The target is a YCII-related domain-containing protein from the Terrabacteria group.

Target sequence: MRYMLTFYAIEDEWMALPQSEREAGVADIGKWFAEHAGSGRIVEGHRLARGTKTVRLGRVRKKDLPMVSDGPFIEAKESVGSYAVVDVKDEDEAIAIAKRWPGGGAVEVRPVAD

Starting antibody Fv, with the heavy chain (HC) and light chain (LC) each numbered sequentially: VH: DVQLQESGPSLVKPSQTLSLTCSVTGDVNDDYASSWIRKFPGNRLEYMGYVNYAGRPFYNPSLKSRISITRDTSKNQYYLDLNSVTTEDTATYYCANGILEYWGQGTLVTVSA VL: DIVLTQSPATLSVTPGNSVSLSCRASQSGGIFLHWYQQKSHESPRLLIKFISQRASGIPSRFSGSGSGTDFTLSINSVETEDFGMYFCQQQNGNRFTFGGGTKLEIK

All structures and binding effects described here come from computational prediction, and none from laboratory measurement.

The first mutant combines HC Y32S, A33L and Y53E with LC S28E. HC Y32 grazes target G38 and S39, and LC S28 grazes target H46. HC A33 forms a backbone hydrogen bond with target G38, while HC Y53 lies against target S39, R41, V88, K89 and E93, hydrogen bonding to S39, K89 and E93. Provided these edits are present, the predicted hold on the target loosens sharply. No reliable pose emerges. Replacing a well-connected ring with a negative charge near target E93 is a plausible cause.

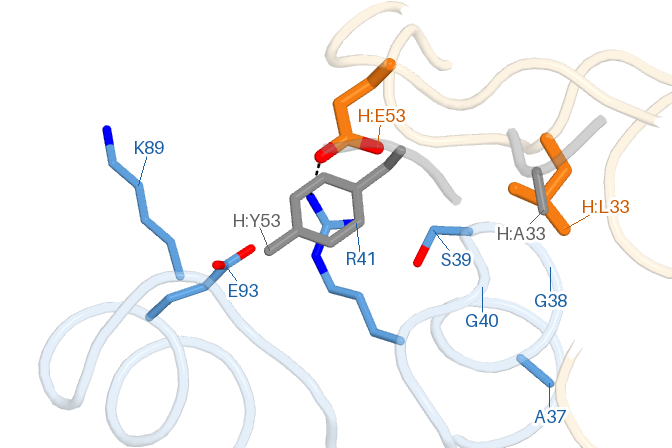
HC Y53E and A33L near target G38, S39, R41, K89 and E93, with old side chains gray, new ones orange and target residues blue. In every panel, a dashed line is a polar contact in that particular model; the description keeps to bonds found in a majority of the models.

Next come HC Y32W, Y50W and Y53W with LC G93N. Beyond HC Y32 and Y53, these alter HC Y50, which brushes target G40, and LC G93, which brushes target V43 and E44. With these edits in place, predicted binding is far weaker than for the parent sequence. The complex cannot be placed with confidence. Tryptophan keeps HC 53 aromatic, but it is bulkier and lacks the hydroxyl that probably bonds to target E93.

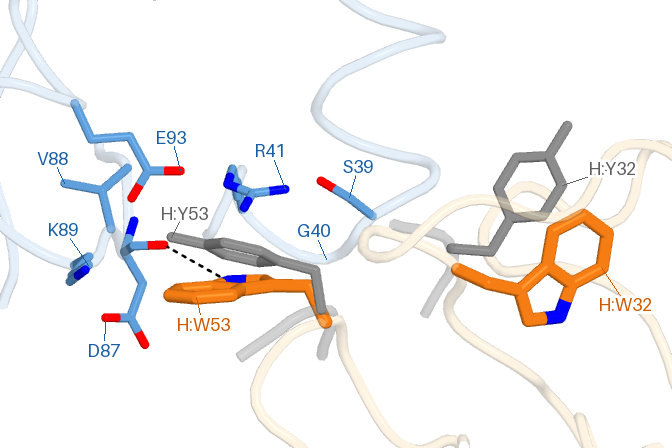
HC Y53W and Y32W beside target S39, R41, K89 and E93.

Another mutant carries HC D31E and A33Q with LC G93W. HC D31 forms a salt bridge with target R41, HC A33 rests on target S39, and LC G93 lies by target V43. Predicted binding with these edits worsens greatly. There is no dependable pose to inspect. All three side chains grow, so crowding may be responsible.

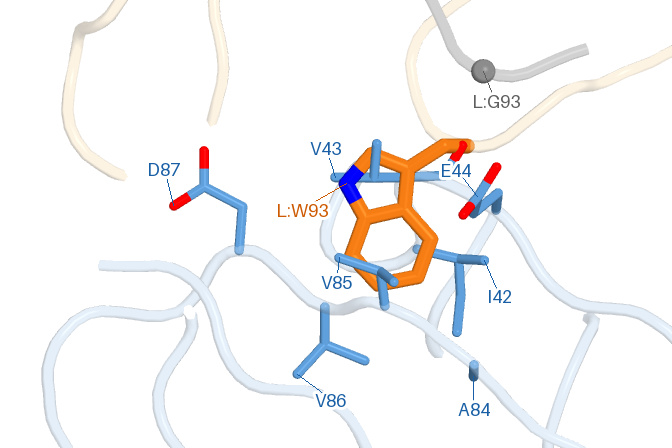
LC G93W, laid onto the parent's pose, near target I42, V43 and E44.

HC Y53W is now paired with LC F32K. The tyrosine spans the patch around target R41 and K89, and the phenylalanine sits against target I42 and G45. Provided both edits are present, the modelled grip slackens severely. The pose is again uncertain. Lysine brings a charge against nonpolar I42, although the tryptophan could equally be the cause.

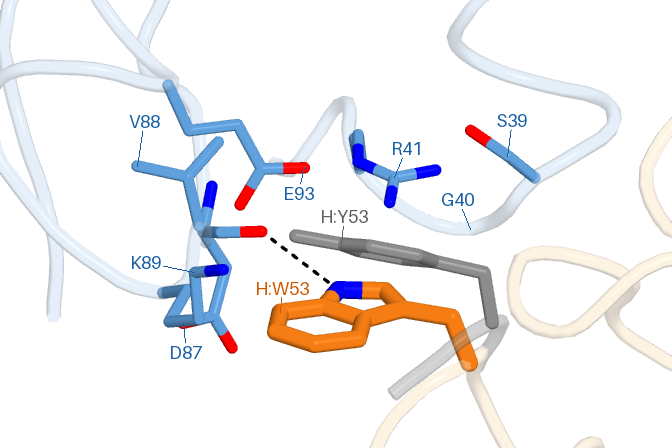
HC Y53W among target S39, R41, V88, K89 and E93.

The following mutant has LC G30V, F32M and G93K. The LC G30 backbone hydrogen bonds to target H46, F32 meets target I42 and G45, and G93 skims target V43 and E44. With these edits in place, predicted binding is about the same as for the parent sequence, which is retained. LC V30 loses the bond to H46, but LC N92 gains one. LC M32 still covers I42, and LC K93 bonds to V43 through its backbone and leans on E44. Gains and losses seem to cancel, and LC 32 apparently needs no ring.

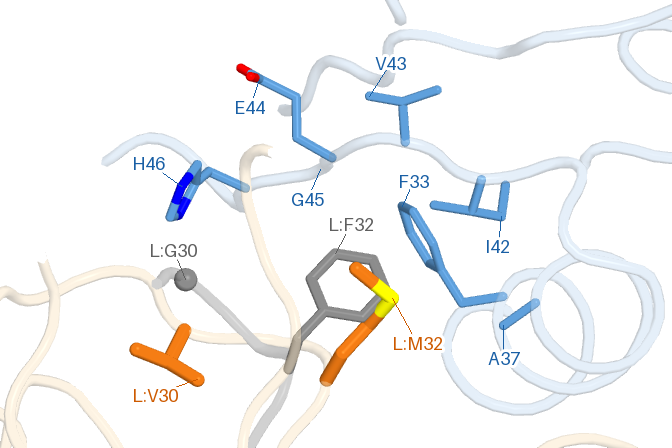
LC F32M and G30V near target I42, G45 and H46.

HC Y53H and G98Q are tested with LC F32R and Q53T. HC Y53 and LC F32 make the contacts already described, while HC G98 just reaches target G38 and LC Q53 just reaches target G30. Predicted binding with this set falls steeply. No trustworthy pose is found. Histidine may be too short to reach target E93, and arginine again puts a charge by target I42. Neither suspect is tested alone.

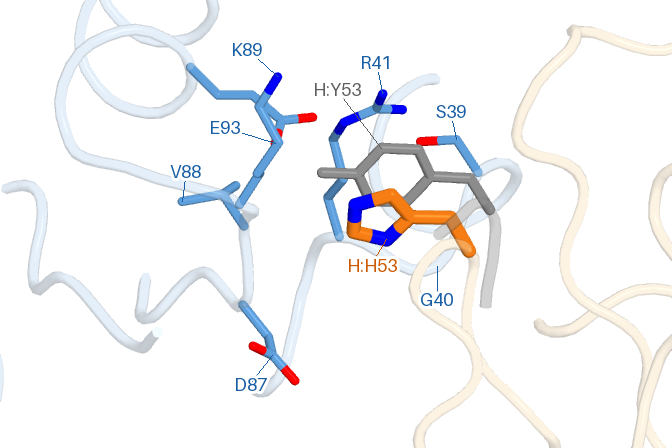
HC Y53H beside target S39, R41, K89 and E93.

The next edits are HC Y32L and I99L. HC Y32 lightly touches target G38 and S39, and HC I99 rests on target A37. Provided this pair is present, the predicted hold tightens, and the mutant becomes the parent sequence. HC L32 remains peripheral, while HC L99 spreads across target A34, A37 and G38. These small residues leave a flat, nonpolar helix face that may suit leucine, though either edit could supply the gain.

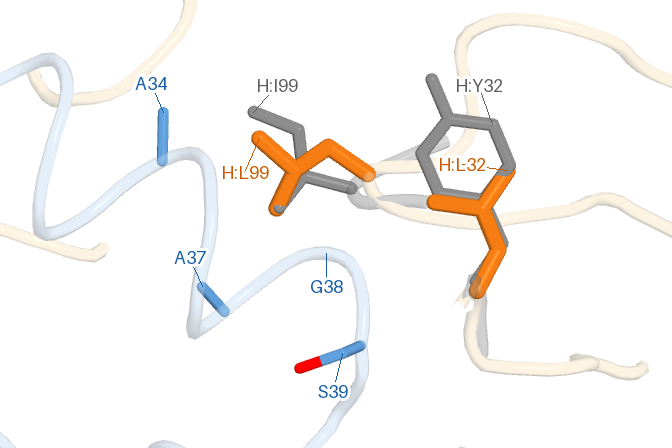
HC I99L and Y32L against target A34, A37, G38 and S39.

HC A54D and F58Y now join LC I31L. The original residues contact target K89, V43 and F33, respectively. With these edits in place, predicted binding is weaker than for the parent sequence. HC D54 forms no salt bridge with K89, and HC Y53 loses its packing there. HC Y58 trades V43 for a hydrogen bond to target D87, while LC L31 adds target G45 and H46. The disturbance around K89 may outweigh these additions.

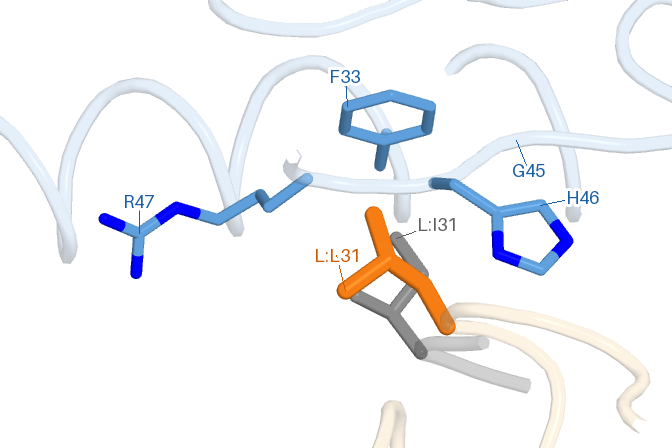
LC I31L near target F33, G45, H46 and R47.

Another mutant combines HC R56K with LC F32L and N92S. HC R56 forms a salt bridge with target D87, LC F32 lies on target I42 and G45, and LC N92 has no lasting contact. Predicted binding with these edits improves, and all three enter the parent sequence. HC K56 keeps the salt bridge, LC L32 lies along target I42, V43 and E44, and LC S92 grazes the latter two. LC I31 gains a backbone hydrogen bond to G45. The smaller side chains may let this loop settle closer to the target strand.

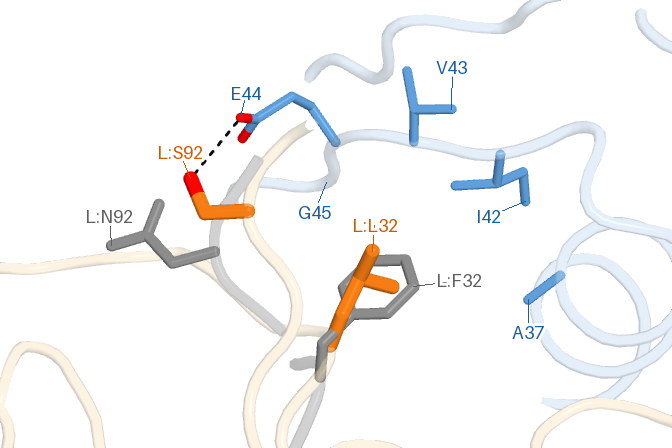
LC F32L and N92S along target I42, V43, E44 and G45.

Next are HC L32Q and A54I with LC Q53S and G93S. HC L32 skims target G38 and S39, HC A54 touches target K89, LC Q53 touches target G30, and LC G93 now has a backbone bond to target V43. Provided these edits are present, the predicted hold loosens. LC S93 bonds to E44 instead, LC S53 loses G30, and HC I54 only brushes V88 and K89. LC I31 also loses its bond to target G45, so weaker backbone pairing is a likely contributor.

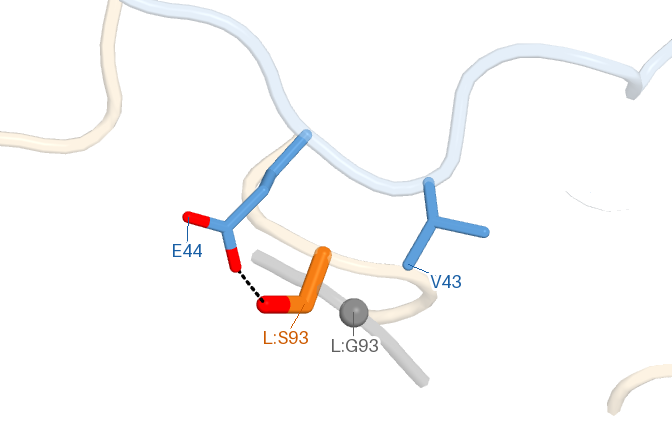
LC G93S beside target V43 and E44.

HC Y50V is tested with LC F50L and S92N. HC Y50 contacts target G40, LC F50 covers target F33, A34 and A37, and LC S92 grazes target V43 and E44. With these edits in place, modelled binding is weaker than for the parent sequence. The pose shifts: HC V50 loses contact, LC L50 moves to target G30 and K31, and LC N92 bonds to target G45 and H46. HC A33 and LC I31 lose their backbone bonds, suggesting that one or both rings help position the antibody.

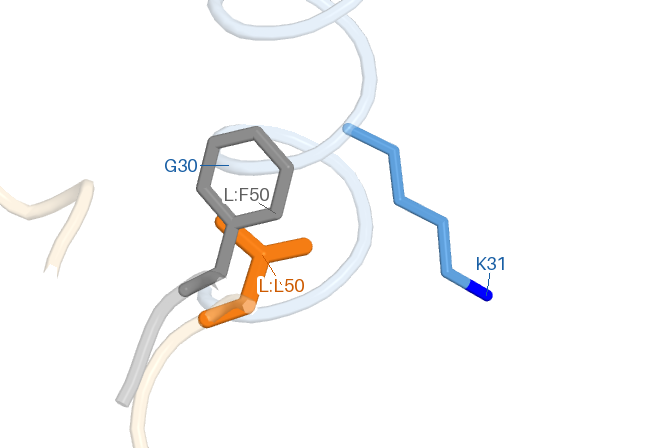
LC F50L near target G30 and K31, with the old binder laid onto the new pose.

The following mutant carries HC A54N and L99Q. The alanine touches target K89, and the leucine covers target A37 and G38. Predicted binding with this pair worsens. Both replacements keep those contacts, but HC Y50, K56 and F58 lose packing elsewhere. A polar amide is probably a poor match for the nonpolar helix face, though the edit at HC 54 may also contribute.

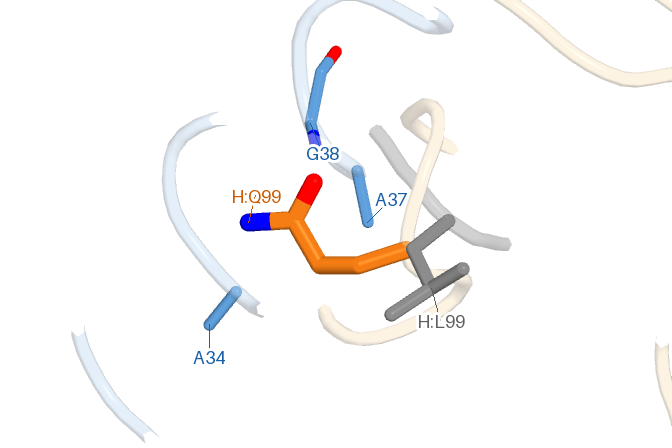
HC L99Q near target A34, A37 and G38.

Two reversions, HC L32Y and K56R, now accompany LC I31L. HC L32 borders target G38 and S39, HC K56 pairs with target D87, and LC I31 contacts target F33, G45, H46 and R47. Provided these edits are present, the predicted grip weakens. All three positions keep their partners, so their contacts offer little explanation, although LC G93 loses its backbone bond to target V43.

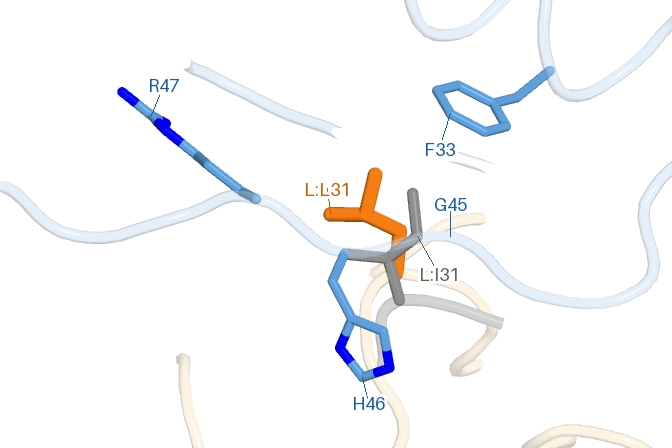
LC I31L against target F33, G45, H46 and R47.

HC A54V and LC G93A enlarge two small residues, one touching target K89 and the other bonded to the backbone of target V43. With both edits in place, predicted binding is weaker than for the parent sequence. LC A93 keeps its bond, but HC V54 and Y53 no longer pack against K89, and LC I31 and L32 lose some packing too. Every mutant enlarging HC A54 has fared worse, hinting at limited room, though each carries other edits.

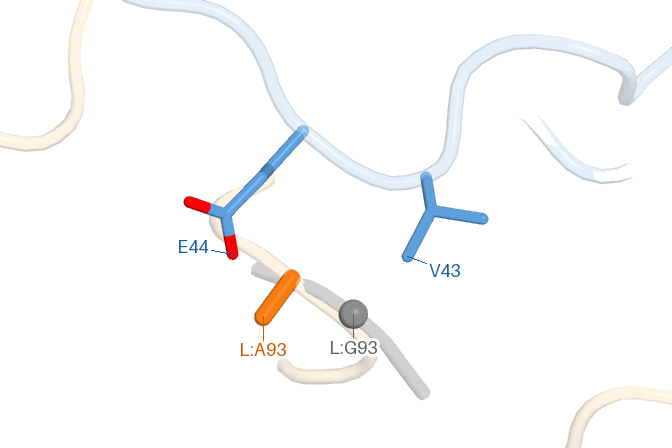
LC G93A beside target V43 and E44.

Another mutant has HC P57T with LC L32F, Q53L and F96I. HC P57 and LC F96 make no stable contact, while LC L32 lines target I42 to E44 and LC Q53 meets target G30. Predicted binding with these edits declines. HC T57 and LC I96 stay out of contact, LC L53 loses G30, and LC F32 only skims target F33 and G45. Leucine seems to fit this strand better than the rigid ring.

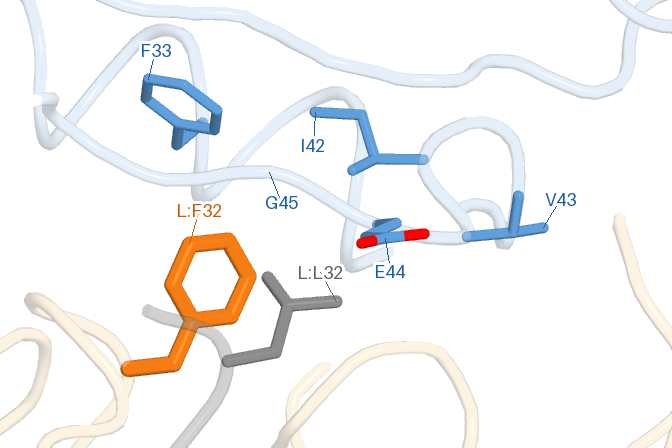
LC L32F near target F33, I42, V43, E44 and G45.

Next come HC F58Y and L99I with LC I31L. HC F58 lies on target V43 and D87, HC L99 on target A37 and G38, and LC I31 on target F33 and G45 to R47. Provided these edits are present, the predicted hold loosens. HC Y58 exchanges its packing for a hydrogen bond to D87, HC I99 keeps only A37, and LC L31 keeps the same partners. Lost nonpolar contact may be the cost.

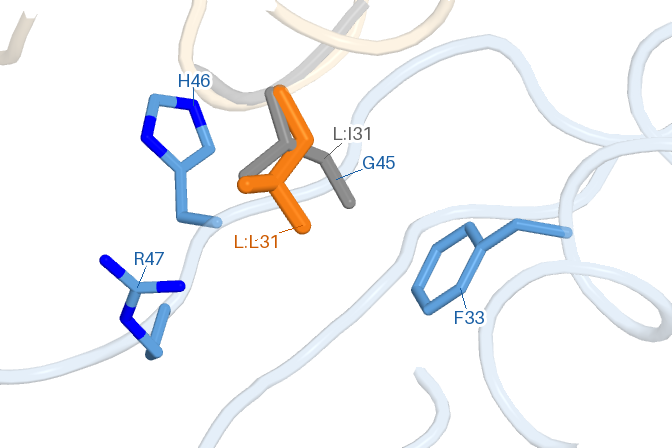
LC I31L beside target F33, G45, H46 and R47.

HC P57T and L99I are now combined with LC Q91R and N94Y. HC L99 covers target A37 and G38, LC Q91 brushes target I42 and V43, and HC P57 and LC N94 have no persistent contact. With these edits in place, predicted binding is stronger than for the parent sequence, and all four are kept. LC R91 bonds to the I42 backbone and lies against V43. LC Y94 also covers V43 and hydrogen bonds to target D87. HC T57 stays out of contact and HC I99 gives up G38. Both HC edits also occur in weaker mutants, so the LC pair is the likelier source of the gain.

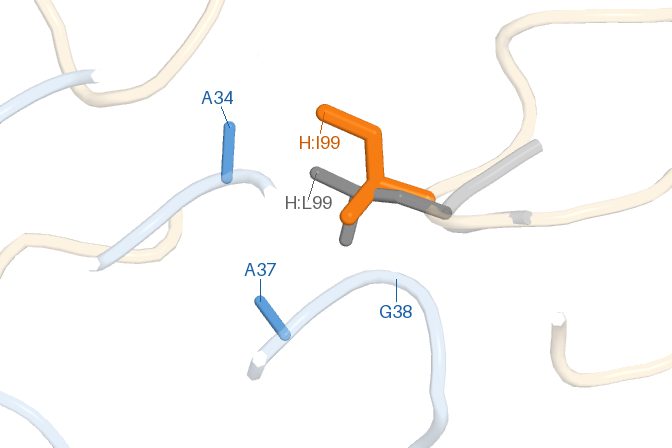
HC L99I against target A34, A37 and G38.

This mutant is the best overall, with a confidently modelled interface and far better predicted binding than the starting antibody. It carries HC Y32L, R56K and P57T and LC F32L, Q91R, N92S and N94Y, with HC 99 back to isoleucine.

Final sequence: VH: DVQLQESGPSLVKPSQTLSLTCSVTGDVNDDLASSWIRKFPGNRLEYMGYVNYAGKTFYNPSLKSRISITRDTSKNQYYLDLNSVTTEDTATYYCANGILEYWGQGTLVTVSA VL: DIVLTQSPATLSVTPGNSVSLSCRASQSGGILLHWYQQKSHESPRLLIKFISQRASGIPSRFSGSGSGTDFTLSINSVETEDFGMYFCQQRSGYRFTFGGGTKLEIK

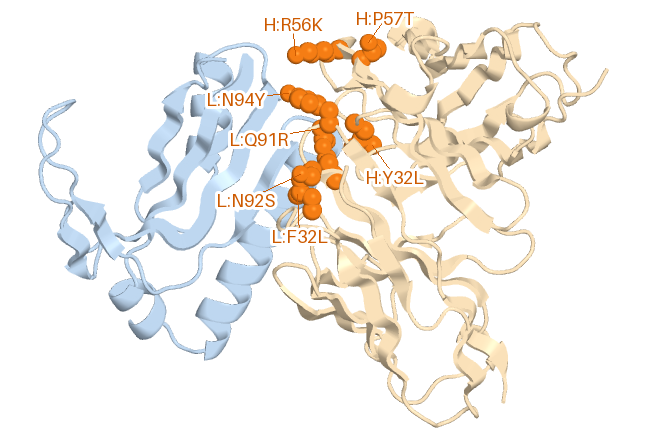
The final complex, with the target pale blue, the binder pale orange and side chains that differ from the start as orange spheres.

On the HC, the predictions favor Y53 reaching across target S39, R41, K89 and E93, with alanines at 33 and 54. They retain an acid at HC 31 for target R41 and a base at HC 56 for target D87. The target helix around F33, A34 and A37 appears to suit nonpolar partners, namely LC F50 and isoleucine or leucine at HC 99.

Along target I42 to R47, the predictions favor backbone hydrogen bonds from LC I31 and G93, leucine at LC 32, a small serine at LC 92, and LC R91 and Y94 covering V43 while bonding to I42 and D87. They disfavor replacing HC Y53, enlarging HC A33 or A54, placing a positive charge at LC 32, and the edits HC F58Y and LC I31L. Because every mutant carries several edits, these preferences remain inferences from combinations.